The target is 4a-hydroxytetrahydrobiopterin dehydratase from Paracoccaceae.

Target sequence: MTAVCLPCSEATPRLVPDDCRARMGGLHSDWVLDPAATCITRSFAFKGFAKPVQLANLCAWYAEKSGHHPDIAFGWGYARVTYTTHEIGGLSEVDFATAEGLDRLLA

Starting antibody Fv, with heavy and light chains each numbered sequentially: VH: QVQLKQSGPGLVQPSQSLSITCTVSGFSLTRYAIHWVRQSPGKGLEWLGVIQMAGFKEYNTPFTSRLSINKDNSKSQVFFKMNSLQSNDTAIYYCARTAPSGLHLFGYWGQGTLVTVSA VL: DILLTQSPVILSVSPGERVSFSCRASQSVGGLVHWYQQRTNGSPRLLIKYTKYLDSGIPSRFSGSGSGTDFTLSINSVESEDIADYYCQQSYQYPLTFGAGTKLELK

Co-folded model of the target and the binder:
Amino acid sequence: MTAVCLPCSEATPRLVPDDCRARMGGLHSDWVLDPAATCITRSFAFKGFAKPVQLANLCAWYAEKSGHHPDIAFGWGYARVTYTTHEIGGLSEVDFATAEGLDRLLA
Amino acid sequence: QVQLKQSGPGLVQPSQSLSITCTVSGFSLTRYAIHWVRQSPGKGLEWLGVIQMAGFKEYNTPFTSRLSINKDNSKSQVFFKMNSLQSNDTAIYYCARTAPSGLHLFGYWGQGTLVTVSA
Amino acid sequence: DILLTQSPVILSVSPGERVSFSCRASQSVGGLVHWYQQRTNGSPRLLIKYTKYLDSGIPSRFSGSGSGTDFTLSINSVESEDIADYYCQQSYQYPLTFGAGTKLELK
């Protein structure tokens, strides 16, 4: 998807890396912040393929409900969910709040 | 220039249905969610629900049995319907746009529709 | 539901005074608090997004601070055009909720 340049009145502020690191403490311990502080990823390990597919569908449903969409990857034995705010090329408060909500959904 | 224009009746009889149309311009309903918020002297600002870009809907719990939000993307219109109105439903009803990326703050508001439910 | 408690209910001040508006959340909402101004007969107007970022076109005399559960909107030198009701709103989770508001009036 090509990013659309919108008026800044509703643009999500980009978090600086120190703020991102501080927010990681509010997430499940499996979330990983990339070194450049541009995204957060949670990886899941499973046996087989059915559970990864189920997780991917749950994350897709949650994305439509919340209005904030992750990248979802899955295959035999694994799933990964990555939040970022594509419009700003980095992380925002929305990424962390949405990840916290996913943690609650999966708890 | 982003605009949300509201239409619909101002005076409603008890037990009747309220219908408000929010017609948007300057953006696409496929890219932005539209929320509904009402404001009354007794309860202040109260979030009613949302229709998301892909059409998923969330309603505030007290309204789930009588609220319906729909849209027509090609006509740039969002339709708000609430059934079984009573006097405590008297309020100003707003449609409001959020930004992309799942943001739930309201940078653009309709002009409001005053709805009075007669006693 | 997340309750937002605003205090005081009414602020009465003279032009040029500094004022602060309080918003307290019943649970942590991170930095996902936004502030609105509403003048008589007007729709709400977004002032501050994500705790501390001024929306486009908002005068620099407005500022916001806080985190977690305690949030403050400040006007460092009140002008007559600032007479309005002020509301906080959380966007951490559904249902979205607003405070009951603080009325700012001139003495």
């Amino acid at each position: 998807m090509t990013a659309v340049c919108l008026p800044c009145s509703e643009a999500t502020p980009r978090l600086v890396p120190d703020d991102c690191r501080a927010r990681m403490g509010g997430l499940h311990s499996d979330w990983v912040l990339d070194p450049a502080a541009t995204c957060i990823t949670r990886s899941f390990a499973f046996k087989g393929f059915a559970k990864p597919v189920q997780l991917a569908n749950l994350c897709a449903w949650y994305a439509e409900k919340s209005g904030h969409h992750p990248d979802i990857a899955f295959g035999w034995g694994y799933a990964r969910v990555t939040y970022t705010t594509h419009e700003i090329g980095g992380l925002s408060e929305v990424d962390f709040a949405t990840a916290e909500g996913l943690d609650r959904l999966l708890a | 220039q982003v605009q949300l224009k509201q239409s619909g009746p101002g005076l409603v009889q008890p037990s009747q249905s309220l219908s408000i149309t929010c017609t948007v311009s300057g953006f696409s309903l496929t890219r932005y969610a539209i929320h509904w918020v009402r404001q009354s002297p007794g309860k202040g600002l109260e979030w009613l629900g949302v229709i998301q870009m892909a059409g998923f809907k969330e309603y505030n719990t007290p309204f789930t049995s009588r609220l319906s939000i729909n849209k027509d993307n090609s006509k740039s219109q969002v339709f708000f319907k609430m059934n079984s109105l009573q006097s405590n439903d008297t309020a100003i009803y707003y449609c409001a746009r959020t930004a992309p990326s799942g943001l739930h703050l309201f940078g653009y508001w309709g002009q409001g529709t005053l709805v009075t439910v007669s006693a | 539901d997340i309750l937002l408690t605003q205090s005081p209910v009414i602020l009465s001040v003279s032009p040029g005074e500094r004022v602060s508006f309080s918003c307290r959340a019943s649970q942590s909402v991170g930095g996902l608090v936004h502030w609105y101004q509403q003048r008589t007969n007007g729709s709400p107007r977004l002032l501050i997004k994500y705790t501390k970022y001024l929306d486009s076109g908002i005068p620099s005399r407005f500022s916001g601070s806080g985190s977690g559960t305690d949030f403050t909107l400040s006007i460092n030198s009140v002008e007559s055009e600032d007479i309005a009701d002020y509301y906080c709103q959380q966007s951490y989770q559904y249902p979205l909720t607003f405070g009951a508001g603080t009325k700012l009036e001139l003495k």

All structures here are modeled, and every effect on binding is an estimate that has not been tested experimentally.

## Design 1: heavy F56W/P100K

Heavy F56 in CDR-H2 rests against target E64, and heavy P100 in CDR-H3 against target L6 and E87. The pair gives a stronger predicted binder, which becomes the incumbent.

The tryptophan spans target W61, E64 and K65, while the lysine lies against target E10. A broader ring and a positive charge near an acid could both help, but their contributions can't be separated.

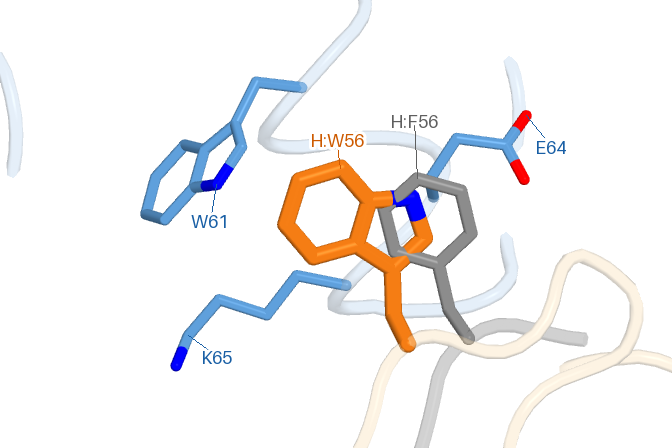
Heavy F56W, with the old side chain gray, the new one orange, and target W61, E64 and K65 blue. Throughout, dashed lines are the polar contacts of just the one model drawn; the text goes by what most predictions agree on, which may be fewer bonds.

## Design 2: heavy A33G, light Q93D/Y94F

Heavy A33 has no steady contact, light Q93 grazes target R104, and light Y94 leans on target K65 and hydrogen-bonds to its backbone. The combination is likely a setback.

The aspartate forms a salt bridge with target R104, but the phenylalanine hardly reaches K65. Light G31 also loses its hydrogen bond and light Y92 its packing, which may outweigh the new bridge.

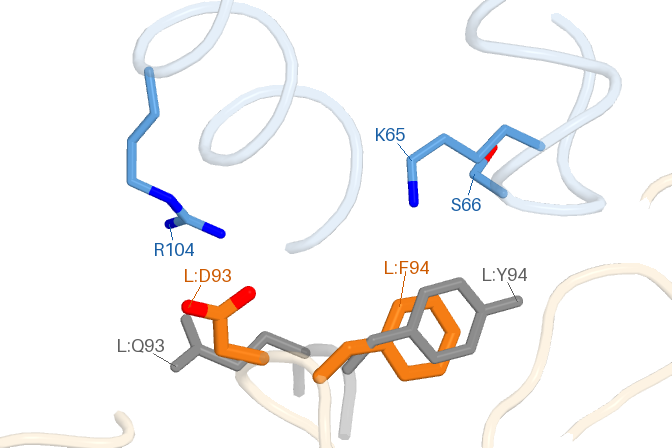
Light Y94F and Q93D with target K65, S66 and R104.

## Design 3: light Y50R/Y94G

Light Y50 in CDR-L2 covers target T12 and P13, while light Y94 in CDR-L3 holds target K65. With both replaced, the antibody is predicted to bind far less avidly.

No reliable bound arrangement emerges. Removing two aromatic rings or adding a charge could be responsible.

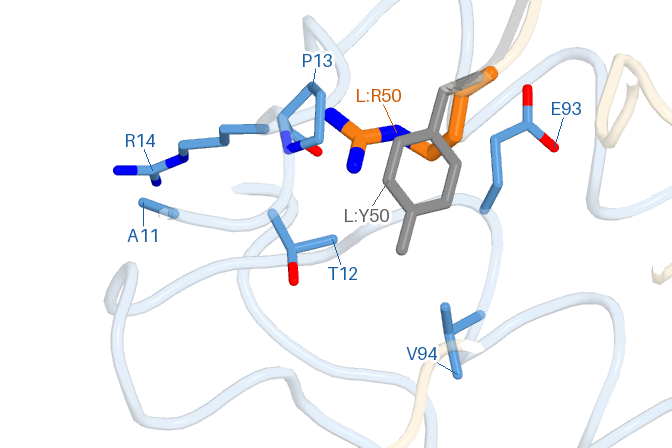
Light Y50R overlaid on the incumbent's pose, near target T12, P13, R14 and E93.

## Design 4: light G30E/D55N/S56Y

Light G30 skims target R23 and E93, and light D55 and S56 just reach target C8. These substitutions are expected to make binding much weaker.

The model can't place this variant dependably, so contacts offer no explanation.

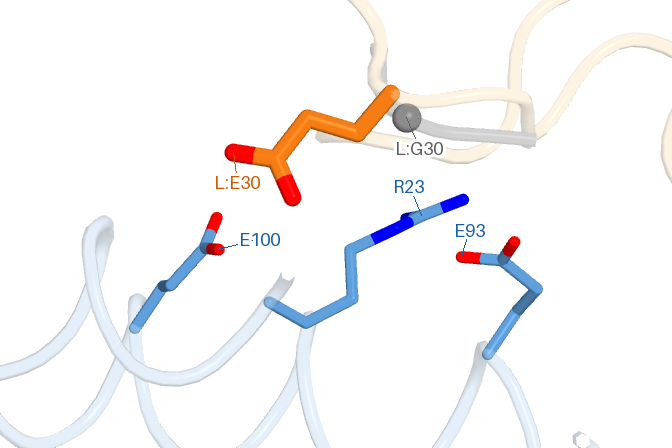
Light G30E superimposed on the incumbent's pose, with target R23, E93 and E100.

## Design 5: heavy S101Y, light K49L/Y92I

Heavy S101 has no steady partner, and light framework residue K49 hydrogen-bonds to the target S9 backbone. Light Y92 lies on target A97 and E100 and hydrogen-bonds to E100 and R104. Relative to the incumbent, the set greatly weakens the predicted association.

The bound geometry is uncertain. Neither leucine nor isoleucine can make side-chain hydrogen bonds, a plausible cost.

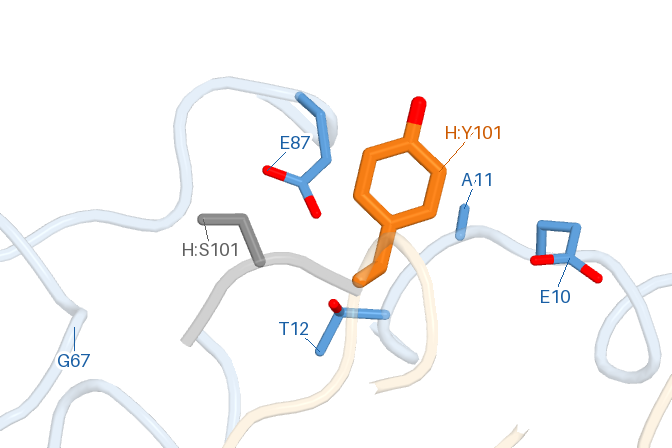
Heavy S101Y placed on the incumbent's pose, among target E10, T12, G67 and E87.

## Design 6: heavy M53Q, light L54A/Y94M

Heavy M53 brushes target G67 and H69, light L54 brushes target P7, and light Y94 bonds to the target K65 backbone. If all three are replaced, the predicted verdict is essentially no change, so the incumbent stays.

The alanine grazes target C8 and S9, and the other two make no lasting contact. Light Y94's hydrogen bond therefore looks dispensable here.

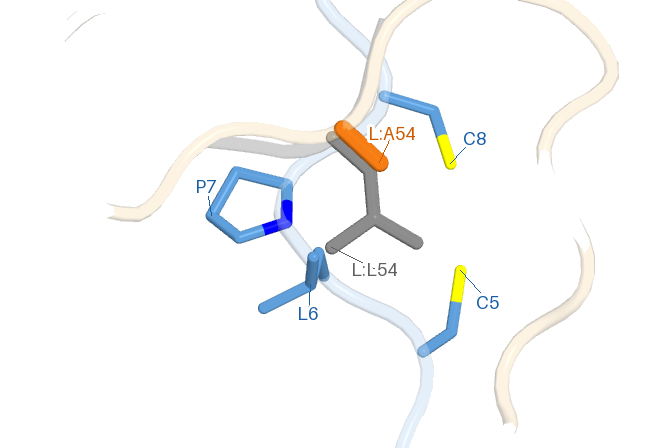
Light L54A beside target C5, L6, P7 and C8.

## Design 7: light G31D

Light G31 in CDR-L1 hydrogen-bonds through its backbone to target E93. This substitution alone leaves a far weaker predicted binder.

There is no trustworthy complex to inspect. Aspartate would bring a negative charge toward that glutamate, and any side chain might crowd such a close backbone approach.

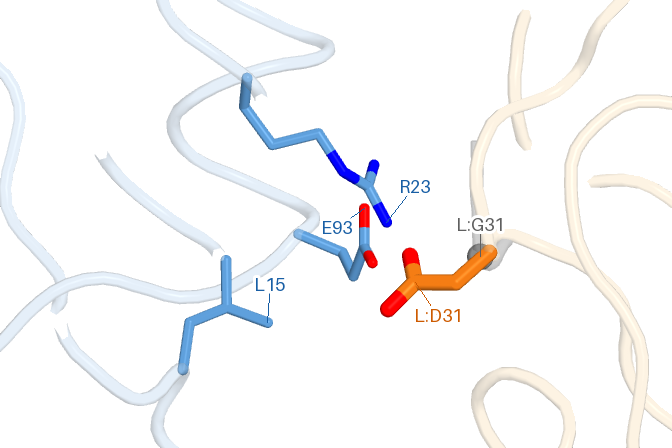
Light G31D overlaid on the incumbent's pose, with target L15, R23 and E93.

## Design 8: heavy E58D/L103Y, light Y92L

Heavy E58 forms a salt bridge with target K65, heavy L103 sits on target V94, and light Y92 engages target A97, E100 and R104. The trio is likely a major setback.

The new tyrosine adds hydrogen bonds to target T85 and E87, but the antibody shifts. Heavy D58 ends up near the like-charged target E64, light L92 keeps only target A97, and heavy W56 leaves target W61 and E64. The local gain apparently can't repay those losses.

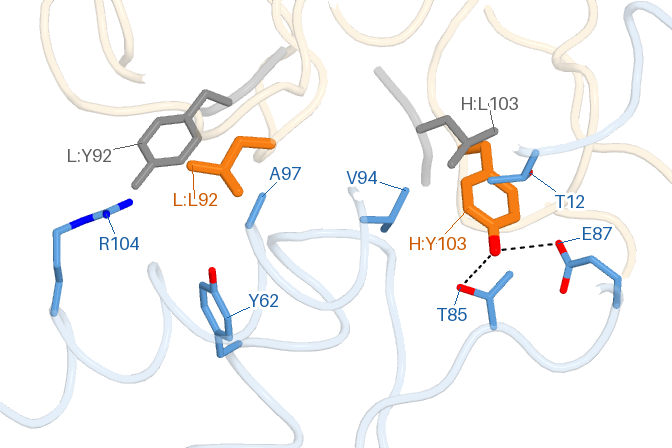
Heavy L103Y and light Y92L with target T85, E87, V94, A97 and R104.

## Design 9: heavy S101G/G102S, light Y50Q

Heavy S101 has no stable contact, heavy G102 skims target G67 and V94, and light Y50 covers target T12 and P13. With these changes, the antibody is expected to bind much less avidly.

The glutamine hydrogen-bonds to target T12 and meets E93, while both new heavy residues make only glancing contact. Light G31 loses its bond to target E93 and light Y92 comes off target A97, which may contribute to the drop.

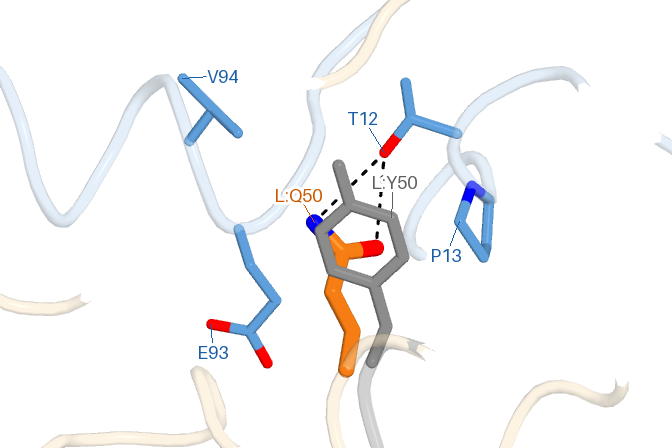
Light Y50Q with target T12, P13, E93 and V94.

## Design 10: light Y50A

This removes only the ring lying on target T12 and P13. Predicted binding is little different, and the incumbent is kept.

The alanine scarcely reaches target P13 and E93, and light K49 loses its bond to target S9. However, heavy S101 gains hydrogen bonds to target T12 and H68, possibly compensating. Losing this ring alone seems insufficient to explain designs 3 and 9.

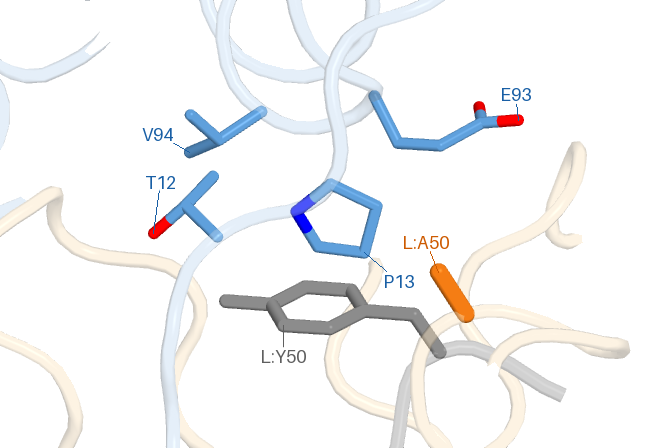
Light Y50A facing target T12, P13, E93 and V94.

## Design 11: light L54N

Light L54 in CDR-L2 only grazes target P7. The substitution leaves the predicted association about level with the incumbent's and isn't retained.

The asparagine finds no steady partner, though heavy G102 gains a backbone-to-backbone hydrogen bond with target G67. As in design 6, light position 54 looks tolerant, probably because it is peripheral.

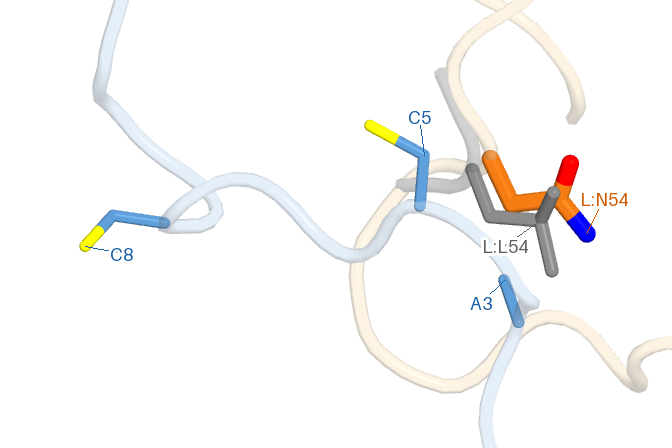
Light L54N with target A3, C5 and C8.

## Design 12: heavy E58H, light G31R/Y94H

Heavy E58 and light Y94 both hold target K65, and light G31 bonds to target E93. If these substitutions go in, the computed verdict is severe impairment.

The antibody has no dependable placement. Both this result and design 7 fit a need for glycine at light 31, although removing the acid at heavy 58 could matter too.

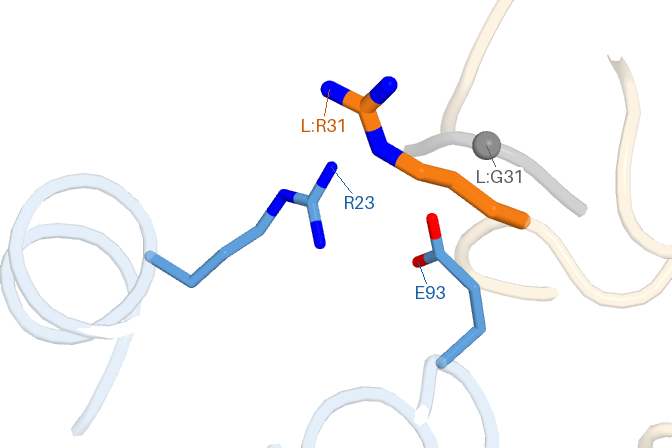
Light G31R with target R23 and E93.

## Design 13: heavy H104Y, light Y50K/Y92L

Heavy H104 hydrogen-bonds to the target S66 backbone, light Y50 covers target T12 and P13, and light Y92 bonds to target E100 and R104. Replacing them leaves a much weaker predicted binder.

No clear binding mode emerges. Light Y92 is a suspect, being lost in designs 5 and 8 as well, but never on its own.

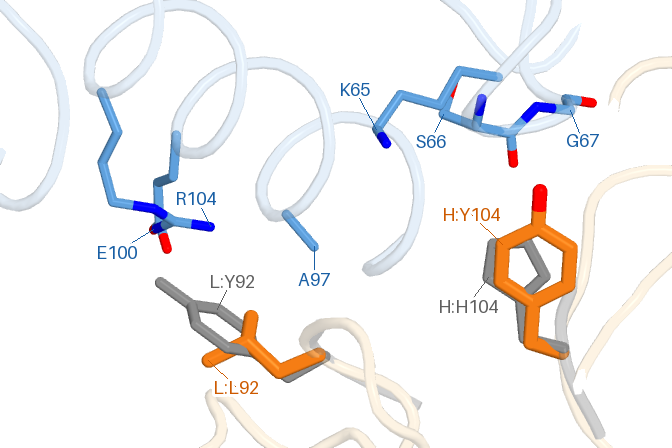
Light Y92L and heavy H104Y laid over the incumbent's pose, with target S66, A97, E100 and R104.

## Design 14: heavy L103I, light D55E/Y94M

Heavy L103 rests on target V94, light D55 skims target C8, and light Y94 holds target K65. This set is likely a step backward.

The isoleucine keeps its contact, and the methionine lets go, as was tolerated in design 6. The longer light E55 comes close to target E10, making charge repulsion a reasonable guess.

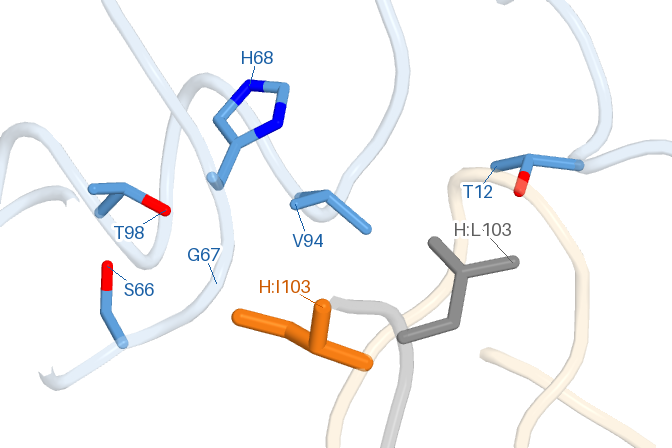
Heavy L103I among target T12, G67, H68 and V94.

## Design 15: heavy G107L

Heavy G107 in CDR-H3 has no steady target contact in the incumbent. With leucine there, the antibody is predicted to bind more avidly, and this becomes the incumbent.

The leucine settles against target S9. As the only substitution it earns the credit, probably for adding contact surface where glycine has no side chain to offer.

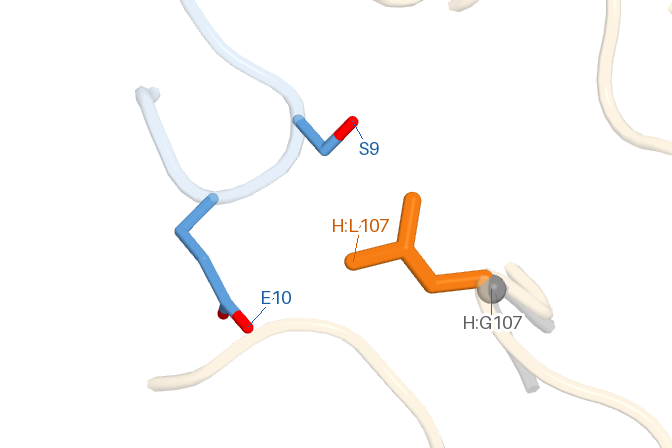
Heavy G107L beside target S9 and E10.

## Design 16: heavy H104N, light S91G/L96V

Heavy H104 bonds to the target S66 backbone, while light S91 and L96 in CDR-L3 have no persistent target contact. Adding these substitutions is expected to make binding tighter, and all three carry forward.

None of the new residues steadily touches the target. Instead, light L32 gains contact with target A97, light Y50 with target E93, and light K49 bonds to the target A11 backbone. Smaller side chains may let the neighboring loops settle closer.

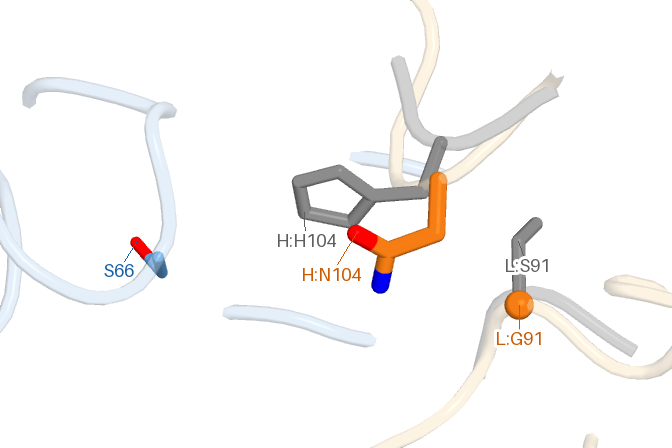
Heavy H104N and light S91G with target S66.

## Design 17: light Q93N

Light Q93 now hydrogen-bonds to target R104. If it is shortened to asparagine, the expected verdict is no real change, so glutamine stays.

The hydrogen bond survives, suggesting either amide serves. Elsewhere, heavy K100 gains contact with target E87, while light Y92 stops packing against target R104.

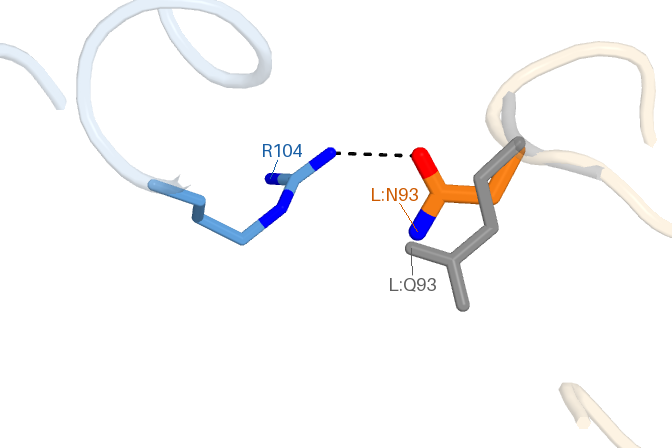
Light Q93N next to target R104.

## What the predictions favor

The best overall is design 16, carrying heavy F56W/P100K/H104N/G107L and light S91G/L96V. It is predicted to bind far better than the start, with a confidently modeled interface.

Final sequence: VH: QVQLKQSGPGLVQPSQSLSITCTVSGFSLTRYAIHWVRQSPGKGLEWLGVIQMAGWKEYNTPFTSRLSINKDNSKSQVFFKMNSLQSNDTAIYYCARTAKSGLNLFLYWGQGTLVTVSA VL: DILLTQSPVILSVSPGERVSFSCRASQSVGGLVHWYQQRTNGSPRLLIKYTKYLDSGIPSRFSGSGSGTDFTLSINSVESEDIADYYCQQGYQYPVTFGAGTKLELK

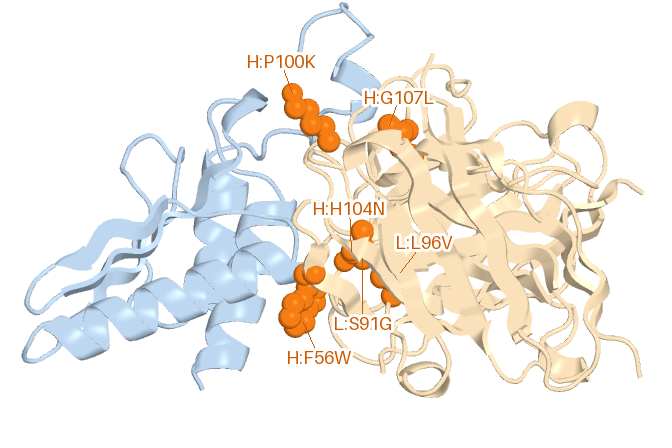
The final complex, with the target pale blue, the binder pale orange and side chains changed from the start as orange spheres.

Around target W61, E64 and K65, the predictions favor a broad aromatic at heavy 56 and glutamate at heavy 58, with heavy Q52 bonding to the nearby backbone. Target E10 suits the positive heavy R97 and K100, and leucine at heavy 107 adds packing on target S9 and E10. Light K49 bonds to the backbone of that same stretch, while heavy S101 bonds to target T12 and E87.

Along the target helix from E93 to R104, the favored arrangement is glycine at light 31, aliphatic side chains at light 32 and heavy 103, tyrosine at light 92 and an amide at light 93. Smaller residues at heavy 104 and light 91 and 96 are favored as a group. Light 54 is permissive, and light 50 tolerates alanine.

The clearest thing to avoid is aspartate at light 31. Combined substitutions also argue, less directly, against replacing light Y92 or heavy E58, putting a positive charge at light 50, or extending an acid toward target E10.